Student: The target is receptor transporter protein 3 from Pelodiscus sinensis: ENMETWQRMFAQKMAWEKPRDKWSLTPEDNLSPRNLEPGWQLYQQGKAFARFECSGCSRRWPSAQVVLLFQMHLAQRQGRVKMRLFGQTCKKCWAARFEKPVFTQEAMERILDNLVRKILQKCYRESLAKPKFSEPLVEEEVEGPHDTARCEACAL

The starting minibinder is: QLTMEEILKKFFEFMKGNDEYFLNYEEMEEFLEDIEDKEELLEFLRQFFDSEEEYEEFLRQLQ

Backbone model:
């Protein structure tokens, strides 16, 4: 669940799908939908599952509406993905601090499977034979009940 | 009245035909320790519904 684990899992999944291309994943804490470079593609997930722990009061909570933002690009057999994980505030404490999400290996697998599928669709123009979980599209809002007051991504 | 575990089991039964949010039951059961009461559990489960109408239908089945 550290960044090295994300990077290794992603590289392995892409090596399976496109063994002749090199793909890397890098964290970018300042990633935004509005700073997309020419040739890059934007992709957002808004229904990832993770847990949080308040650094102030130790309250823990799970969330099924965790947001991740990706920007991705393929050129000259070199694929690059930039990733940002968005936080949430504790509903019992002072609301100014965004806690970081903690993912299980299963959640990381689902997130990366969805990312790989999007890469195949957008960078390679392929369709999957079977759909995965429904996921939020690269749109501004997550459908359904959502607590926007505690959501870091919703401030963008 | 139903326990938190019973509520979680009914949630998975309600969602059984819906592959949009396939989640591992054991994975979610681990988080029951992080949830203080049934109201908090229901608030968490609400996040898996696409509409308020579906969520309210689930709540009715708990009655």

Where do they meet?

Tutor: The structures and binding effects here are all inferred by computation, not observed. The site combines a largely nonpolar patch, target Phe49, Pro62 and Ala64, with basic residues, including target Lys47, Arg51, Arg59, Arg60, Lys91 and Arg110. The binder meets it mainly through its second and third helices. Each step makes replacements in the parent, the best design so far.

Student: Is Glu20Ser + Asp34Phe + Glu43Arg a predicted upgrade or downgrade?

Tutor: A downgrade, with no reliable bound structure. Binder Asp34 in helix 2 pairs with target Arg51 and Arg60, and Glu43 in helix 3 with target Lys91. Phenylalanine cannot form salt bridges and arginine would repel lysine, so either could contribute.

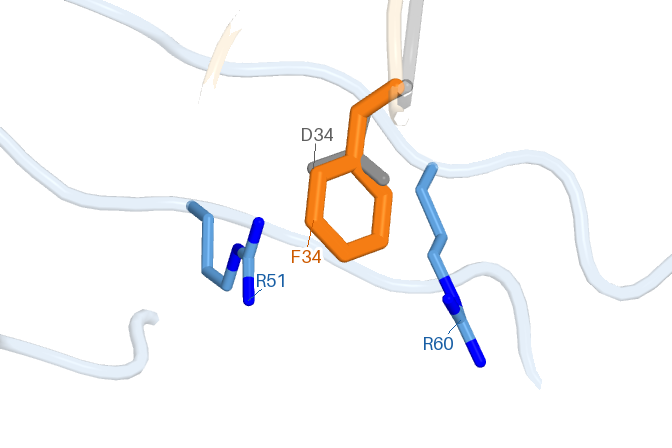
Asp34Phe overlaid on the parent's pose near target Arg51 and Arg60, with the old side chain gray, the new orange and target residues blue. Only one of the repeated predictions is pictured each time, with dashes for its possible hydrogen bonds; some don't hold up in repeat predictions, and the text doesn't count them.

Student: Do we expect gain, loss or no change from Tyr21Leu + Phe31Tyr + Arg46His?

Tutor: Essentially no change, so the parent stays. Binder Tyr31 keeps the ring contacts with target Phe49, Arg51 and Pro62, and His46 still touches target Pro145. Leu21, in a binder loop, gives up tyrosine's contact with target Lys47.

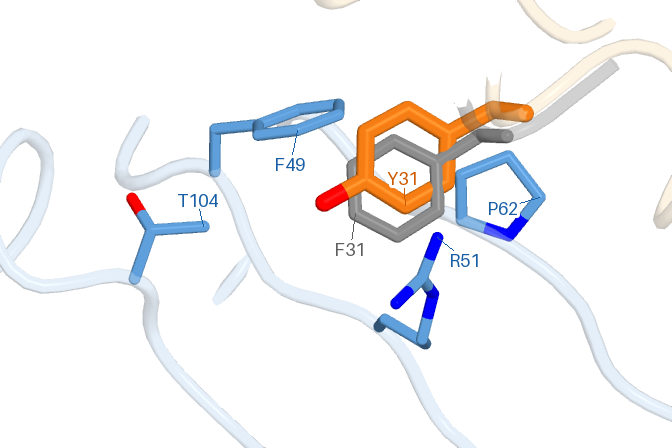
Phe31Tyr beside target Phe49, Arg51 and Pro62.

Student: Good or bad for predicted binding: Asp34Ala?

Tutor: Bad, and the binder's placement becomes uncertain. This lone replacement removes the carboxylate that pairs with target Arg51 and Arg60, suggesting that those salt bridges help anchor helix 2.

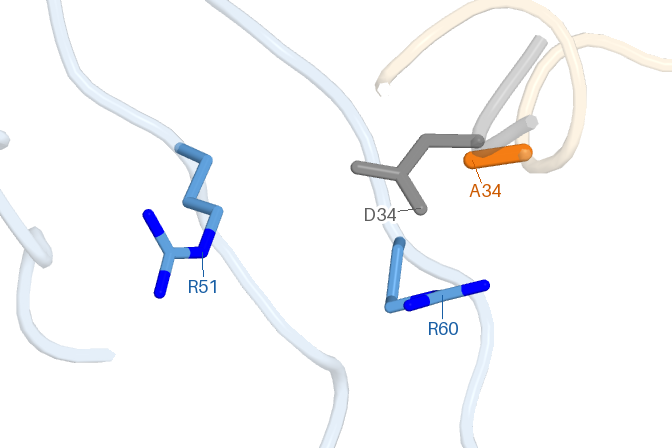
Asp34Ala beside target Arg51 and Arg60.

Student: Which predicted label fits Phe31Asp + Glu40Trp + Asp50Asn: beneficial, detrimental or neutral?

Tutor: Strongly detrimental, with no dependable pose. A charge replaces the binder ring lying against target Phe49 and Pro62, while the acids paired with target Arg59 and Lys47 disappear. Their separate costs are unknown.

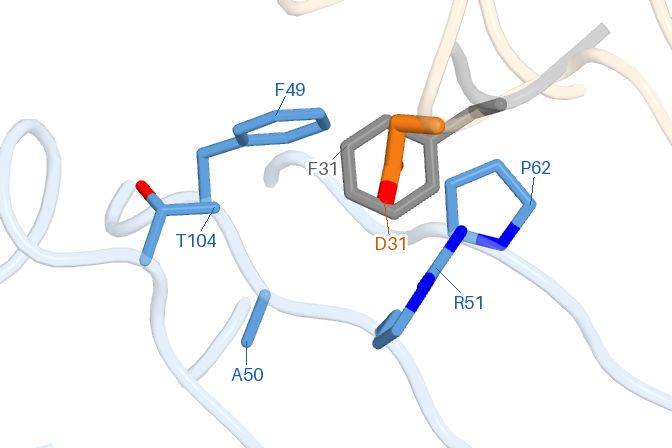
Phe31Asp overlaid on the parent's pose near target Phe49, Arg51 and Pro62.

Student: Upgrade or downgrade for Glu20Lys + Phe31Trp + Asp34Gln?

Tutor: A predicted downgrade, again without a trustworthy pose. Binder Gln34 lacks the charge to pair with the target arginines, and Trp31 may be too bulky for phenylalanine's place. Glu20 has no lasting contact to lose.

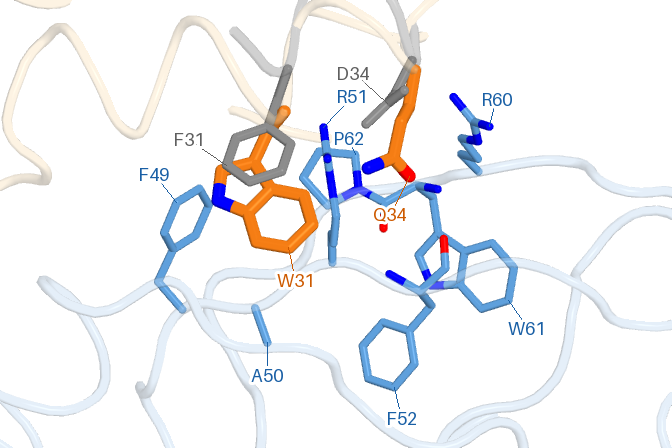
Phe31Trp and Asp34Gln overlaid on the parent's pose near target Phe49, Arg51, Arg60 and Pro62.

Student: Gain, loss or no change from Glu20Asp?

Tutor: No appreciable change is predicted. Neither acid holds the target steadily from this binder loop, so shortening it probably matters little.

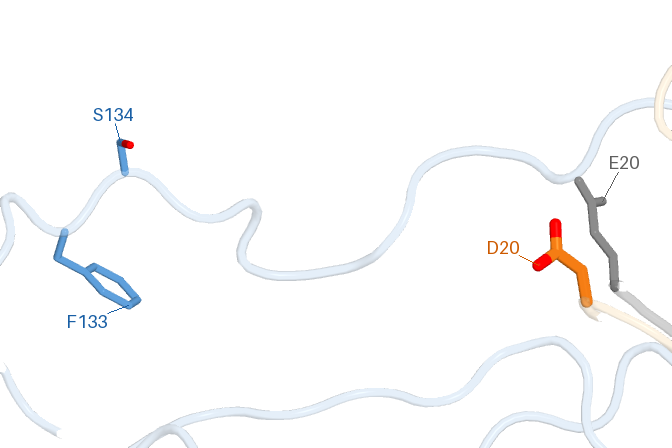
Glu20Asp near target Phe133 and Ser134.

Student: Is Glu20Arg + Glu43Leu + Arg46Lys good or bad?

Tutor: Bad for predicted binding, and the pose is unresolved. Binder Leu43 cannot keep the salt bridge to target Lys91, Lys46 alters the side chain touching target Pro145, and Arg20 adds positive charge near a basic site. Any could contribute.

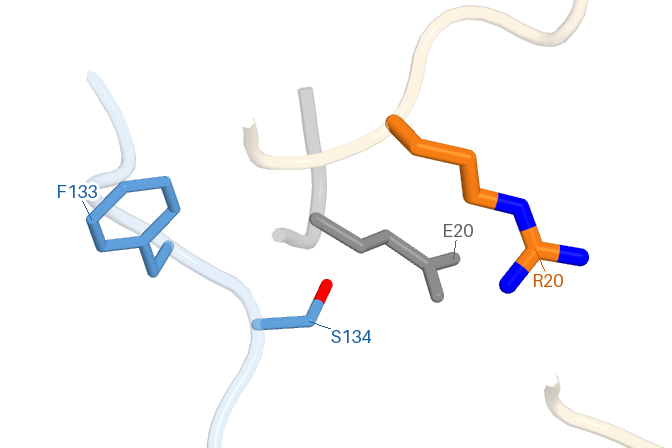
Glu20Arg overlaid on the parent's pose near target Phe133 and Ser134.

Student: How would you label Tyr21Asp?

Tutor: Neutral, by prediction. Binder residue 21 trades contact with target Lys47 for a faint brush with target Arg110, and binder Gln47 loses its hydrogen bond to target Ser63. The tyrosine appears dispensable.

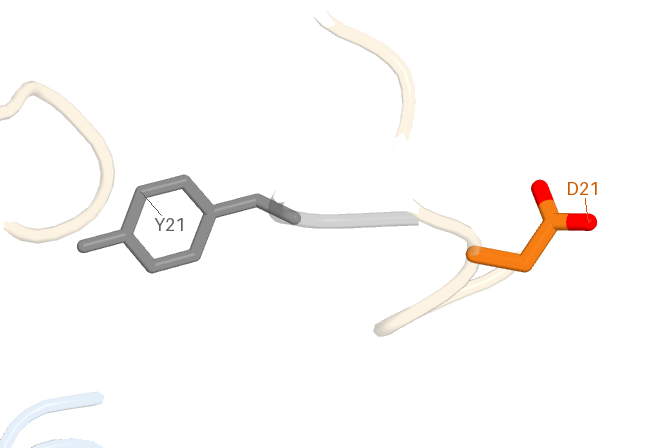
Tyr21Asp, with the old binder laid onto the new pose and no target residue near enough to draw.

Student: Is Phe22Ile an upgrade or a downgrade?

Tutor: Neither; a predicted sideways move. The binder's loop phenylalanine only grazes target Arg110 and isoleucine makes no lasting contact, so little seems at stake.

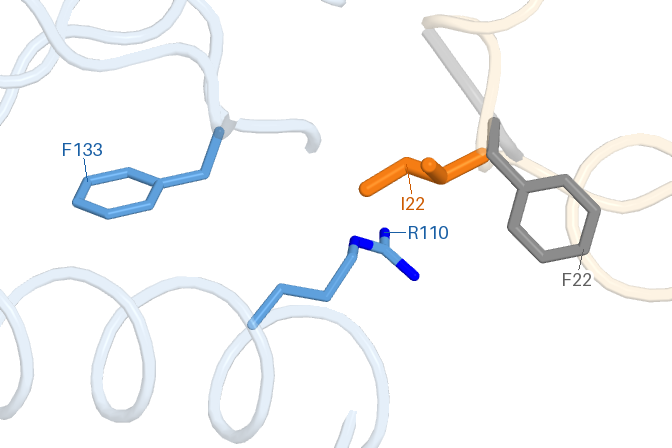
Phe22Ile near target Arg110 and Phe133.

Student: Gain or loss from Glu20Asn + Glu27Trp + Gln47Val?

Tutor: A large predicted loss, with no credible placement. Binder Glu27 in helix 2 forms a salt bridge with target Arg110, and Gln47 in helix 3 hydrogen bonds with target Ser63 and the Ala64 backbone. Tryptophan and valine cannot reproduce that chemistry, which may explain it.

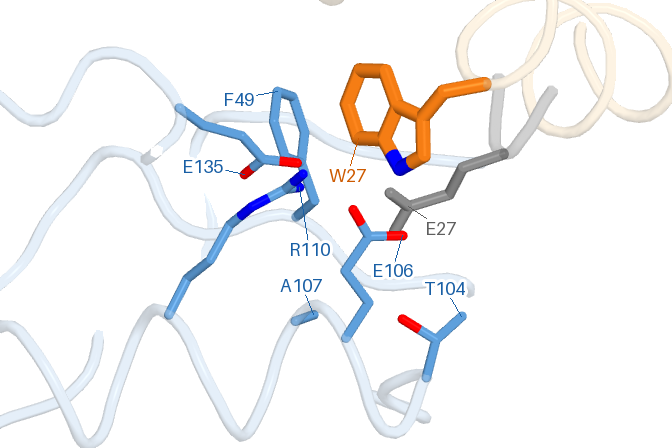
Glu27Trp among target Thr104, Glu106 and Arg110.

Student: Good or bad: Glu40Asp?

Tutor: Good for predicted binding, and it becomes the parent. Binder Glu40 in helix 3 pairs with target Arg59, whereas Asp40 also engages target Lys91. Binder Gln47 adds a hydrogen bond to the target Gln65 backbone. The shorter acid seems better placed between the positive charges.

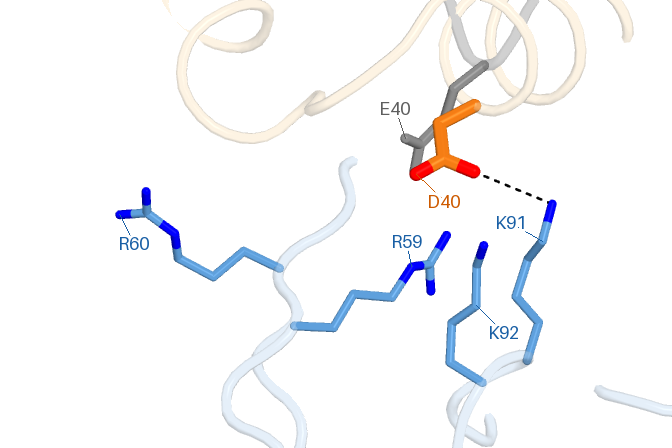
Glu40Asp among target Arg59, Arg60, Lys91 and Lys92.

Student: Which label suits Asp40Ala + Phe44Trp + Glu52Val?

Tutor: Heavily detrimental in the predictions, with the pose in doubt. Binder Ala40 forfeits those salt bridges, Trp44 may crowd phenylalanine's seat against target Phe49, Pro62 and Ser63, and Val52 changes a helix 4 residue touching target Pro145.

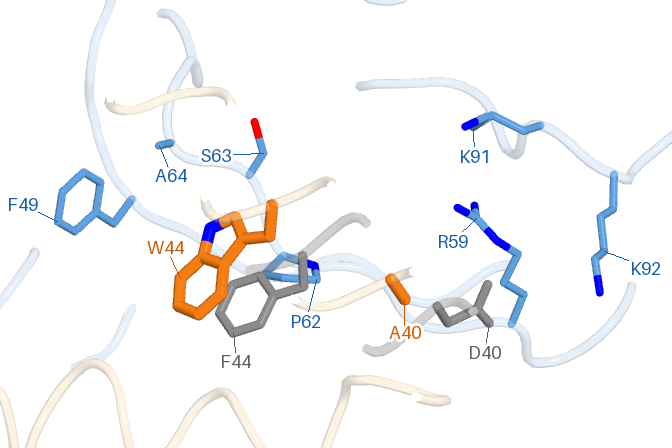
Phe44Trp and Asp40Ala near target Phe49, Arg59, Pro62 and Lys91.

Student: Upgrade or downgrade for Glu27Gln + Met28Lys + Phe44Met?

Tutor: A steep predicted downgrade, without a convincing pose. Binder Gln27 loses the charge facing target Arg110, Lys28 brings a charge near target Phe49, and Met44 substitutes a flexible chain for a flat ring. All are plausible costs.

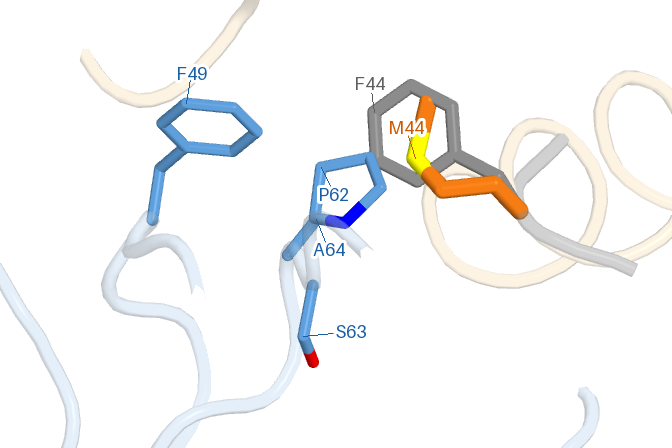
Phe44Met beside target Phe49, Pro62, Ser63 and Ala64.

Student: Gain, loss or no change from Phe31Tyr + Phe48Tyr + Glu52Gln?

Tutor: A large predicted loss, and no settled pose. Binder Tyr31 was tolerated earlier, which points tentatively to the other replacements. Tyr48 may force a hydroxyl against nonpolar target Phe49 and Ala64, while Gln52 removes a charge near target Pro145.

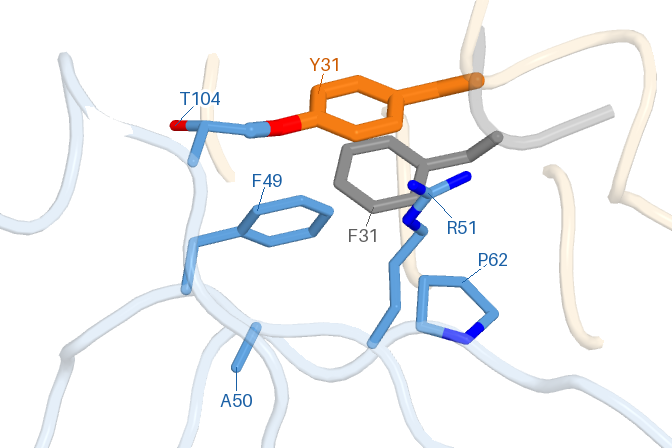
Phe31Tyr near target Phe49, Arg51 and Pro62.

Student: Good or bad: Phe22Gly + Phe31Tyr + Phe48Ile?

Tutor: Very good for predicted binding, and the new parent keeps all three. Binder Tyr31 extends its contacts to target Ala50, Ile48 retains target Phe49 but leaves Ala64, and Gly22, like its predecessor, has no steady contact. The backbones of binder Gln47 and Phe49 now hydrogen bond with target Lys47. Perhaps the smaller residue at 48 lets helix 3 settle closer, but no replacement is isolated.

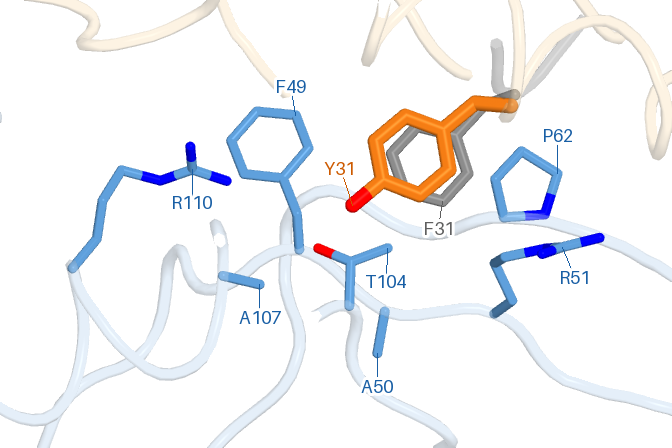
Phe31Tyr among target Phe49, Ala50, Arg51 and Pro62.

Student: Beneficial, detrimental or neutral: Glu20His + Glu27Ala + Phe49His?

Tutor: Sharply detrimental, as modelled. Binder Ala27 touches target Glu106 but loses the Arg110 salt bridge, and binder His49 loses the backbone bond to target Lys47. Binder Tyr31 leaves target Pro62 for Thr104 and Glu106, while binder Asp34 releases target Arg51. The interface seems to slip.

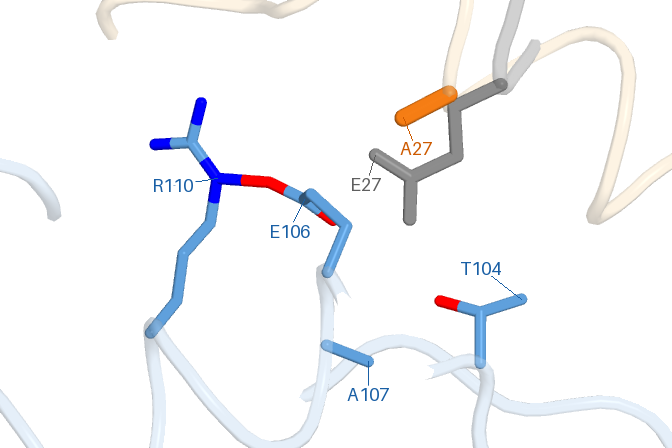
Glu27Ala near target Thr104, Glu106 and Arg110.

Student: Is Glu20Gln + Tyr21Phe + Leu23Val an upgrade or a downgrade?

Tutor: A predicted upgrade, and it is carried forward. Binder Gln20 now hydrogen bonds through its backbone to target Ser134. Phe21 lightly touches target Phe49 and Ser134, where tyrosine had no steady contact, and Val23 keeps leucine's contact with target Phe49. Because the new bonds use backbone, the gain may reflect loop shape more than glutamine itself.

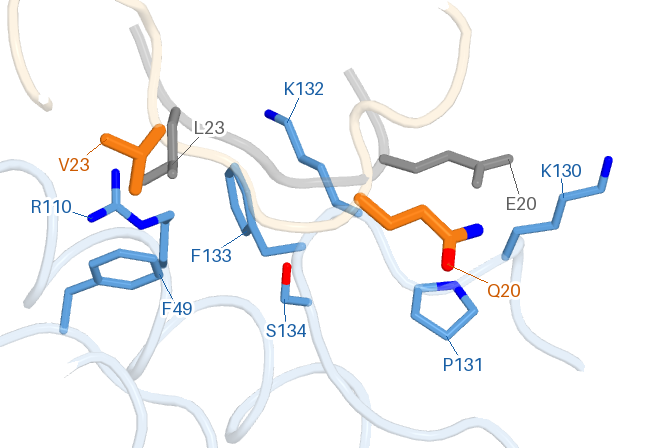
Glu20Gln and Leu23Val near target Phe49, Arg110 and Ser134.

Student: Which design is best overall?

Tutor: That last one, predicted to bind far better than the start, with a confidently modelled interface: QLTMEEILKKFFEFMKGNDQFGVNYEEMEEYLEDIEDKEDLLEFLRQIFDSEEEYEEFLRQLQ

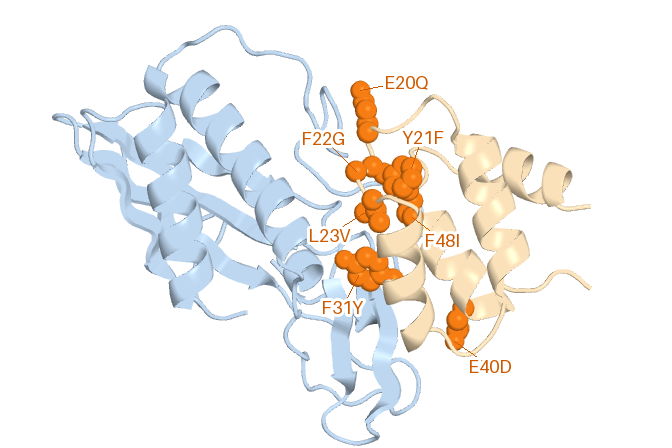
The final complex, target pale blue and binder pale orange, with side chains that differ from the start as orange spheres.

Student: So what does this target want from a binder?

Tutor: The predictions favor a hydrophobic center bordered by acids. Binder Tyr31, Phe44 and Ile48 cover the patch around target Phe49, while binder Gln47 hydrogen bonds with target Ser63 and Ala64. Among the binder's acids, Glu27 meets target Arg110, Asp34 meets target Arg51 and Arg60, and Asp40 and Glu43 meet target Lys91. Single replacements support aspartate at 34 and 40; the other preferences rest on contacts and combined changes.

The binder loop at 20 to 23 tolerates variety and can contribute backbone hydrogen bonds. The predictions argue against removing the interface acids or Gln47 and, more tentatively, against aspartate or tryptophan at 31, tryptophan or methionine at 44, and tyrosine at 48.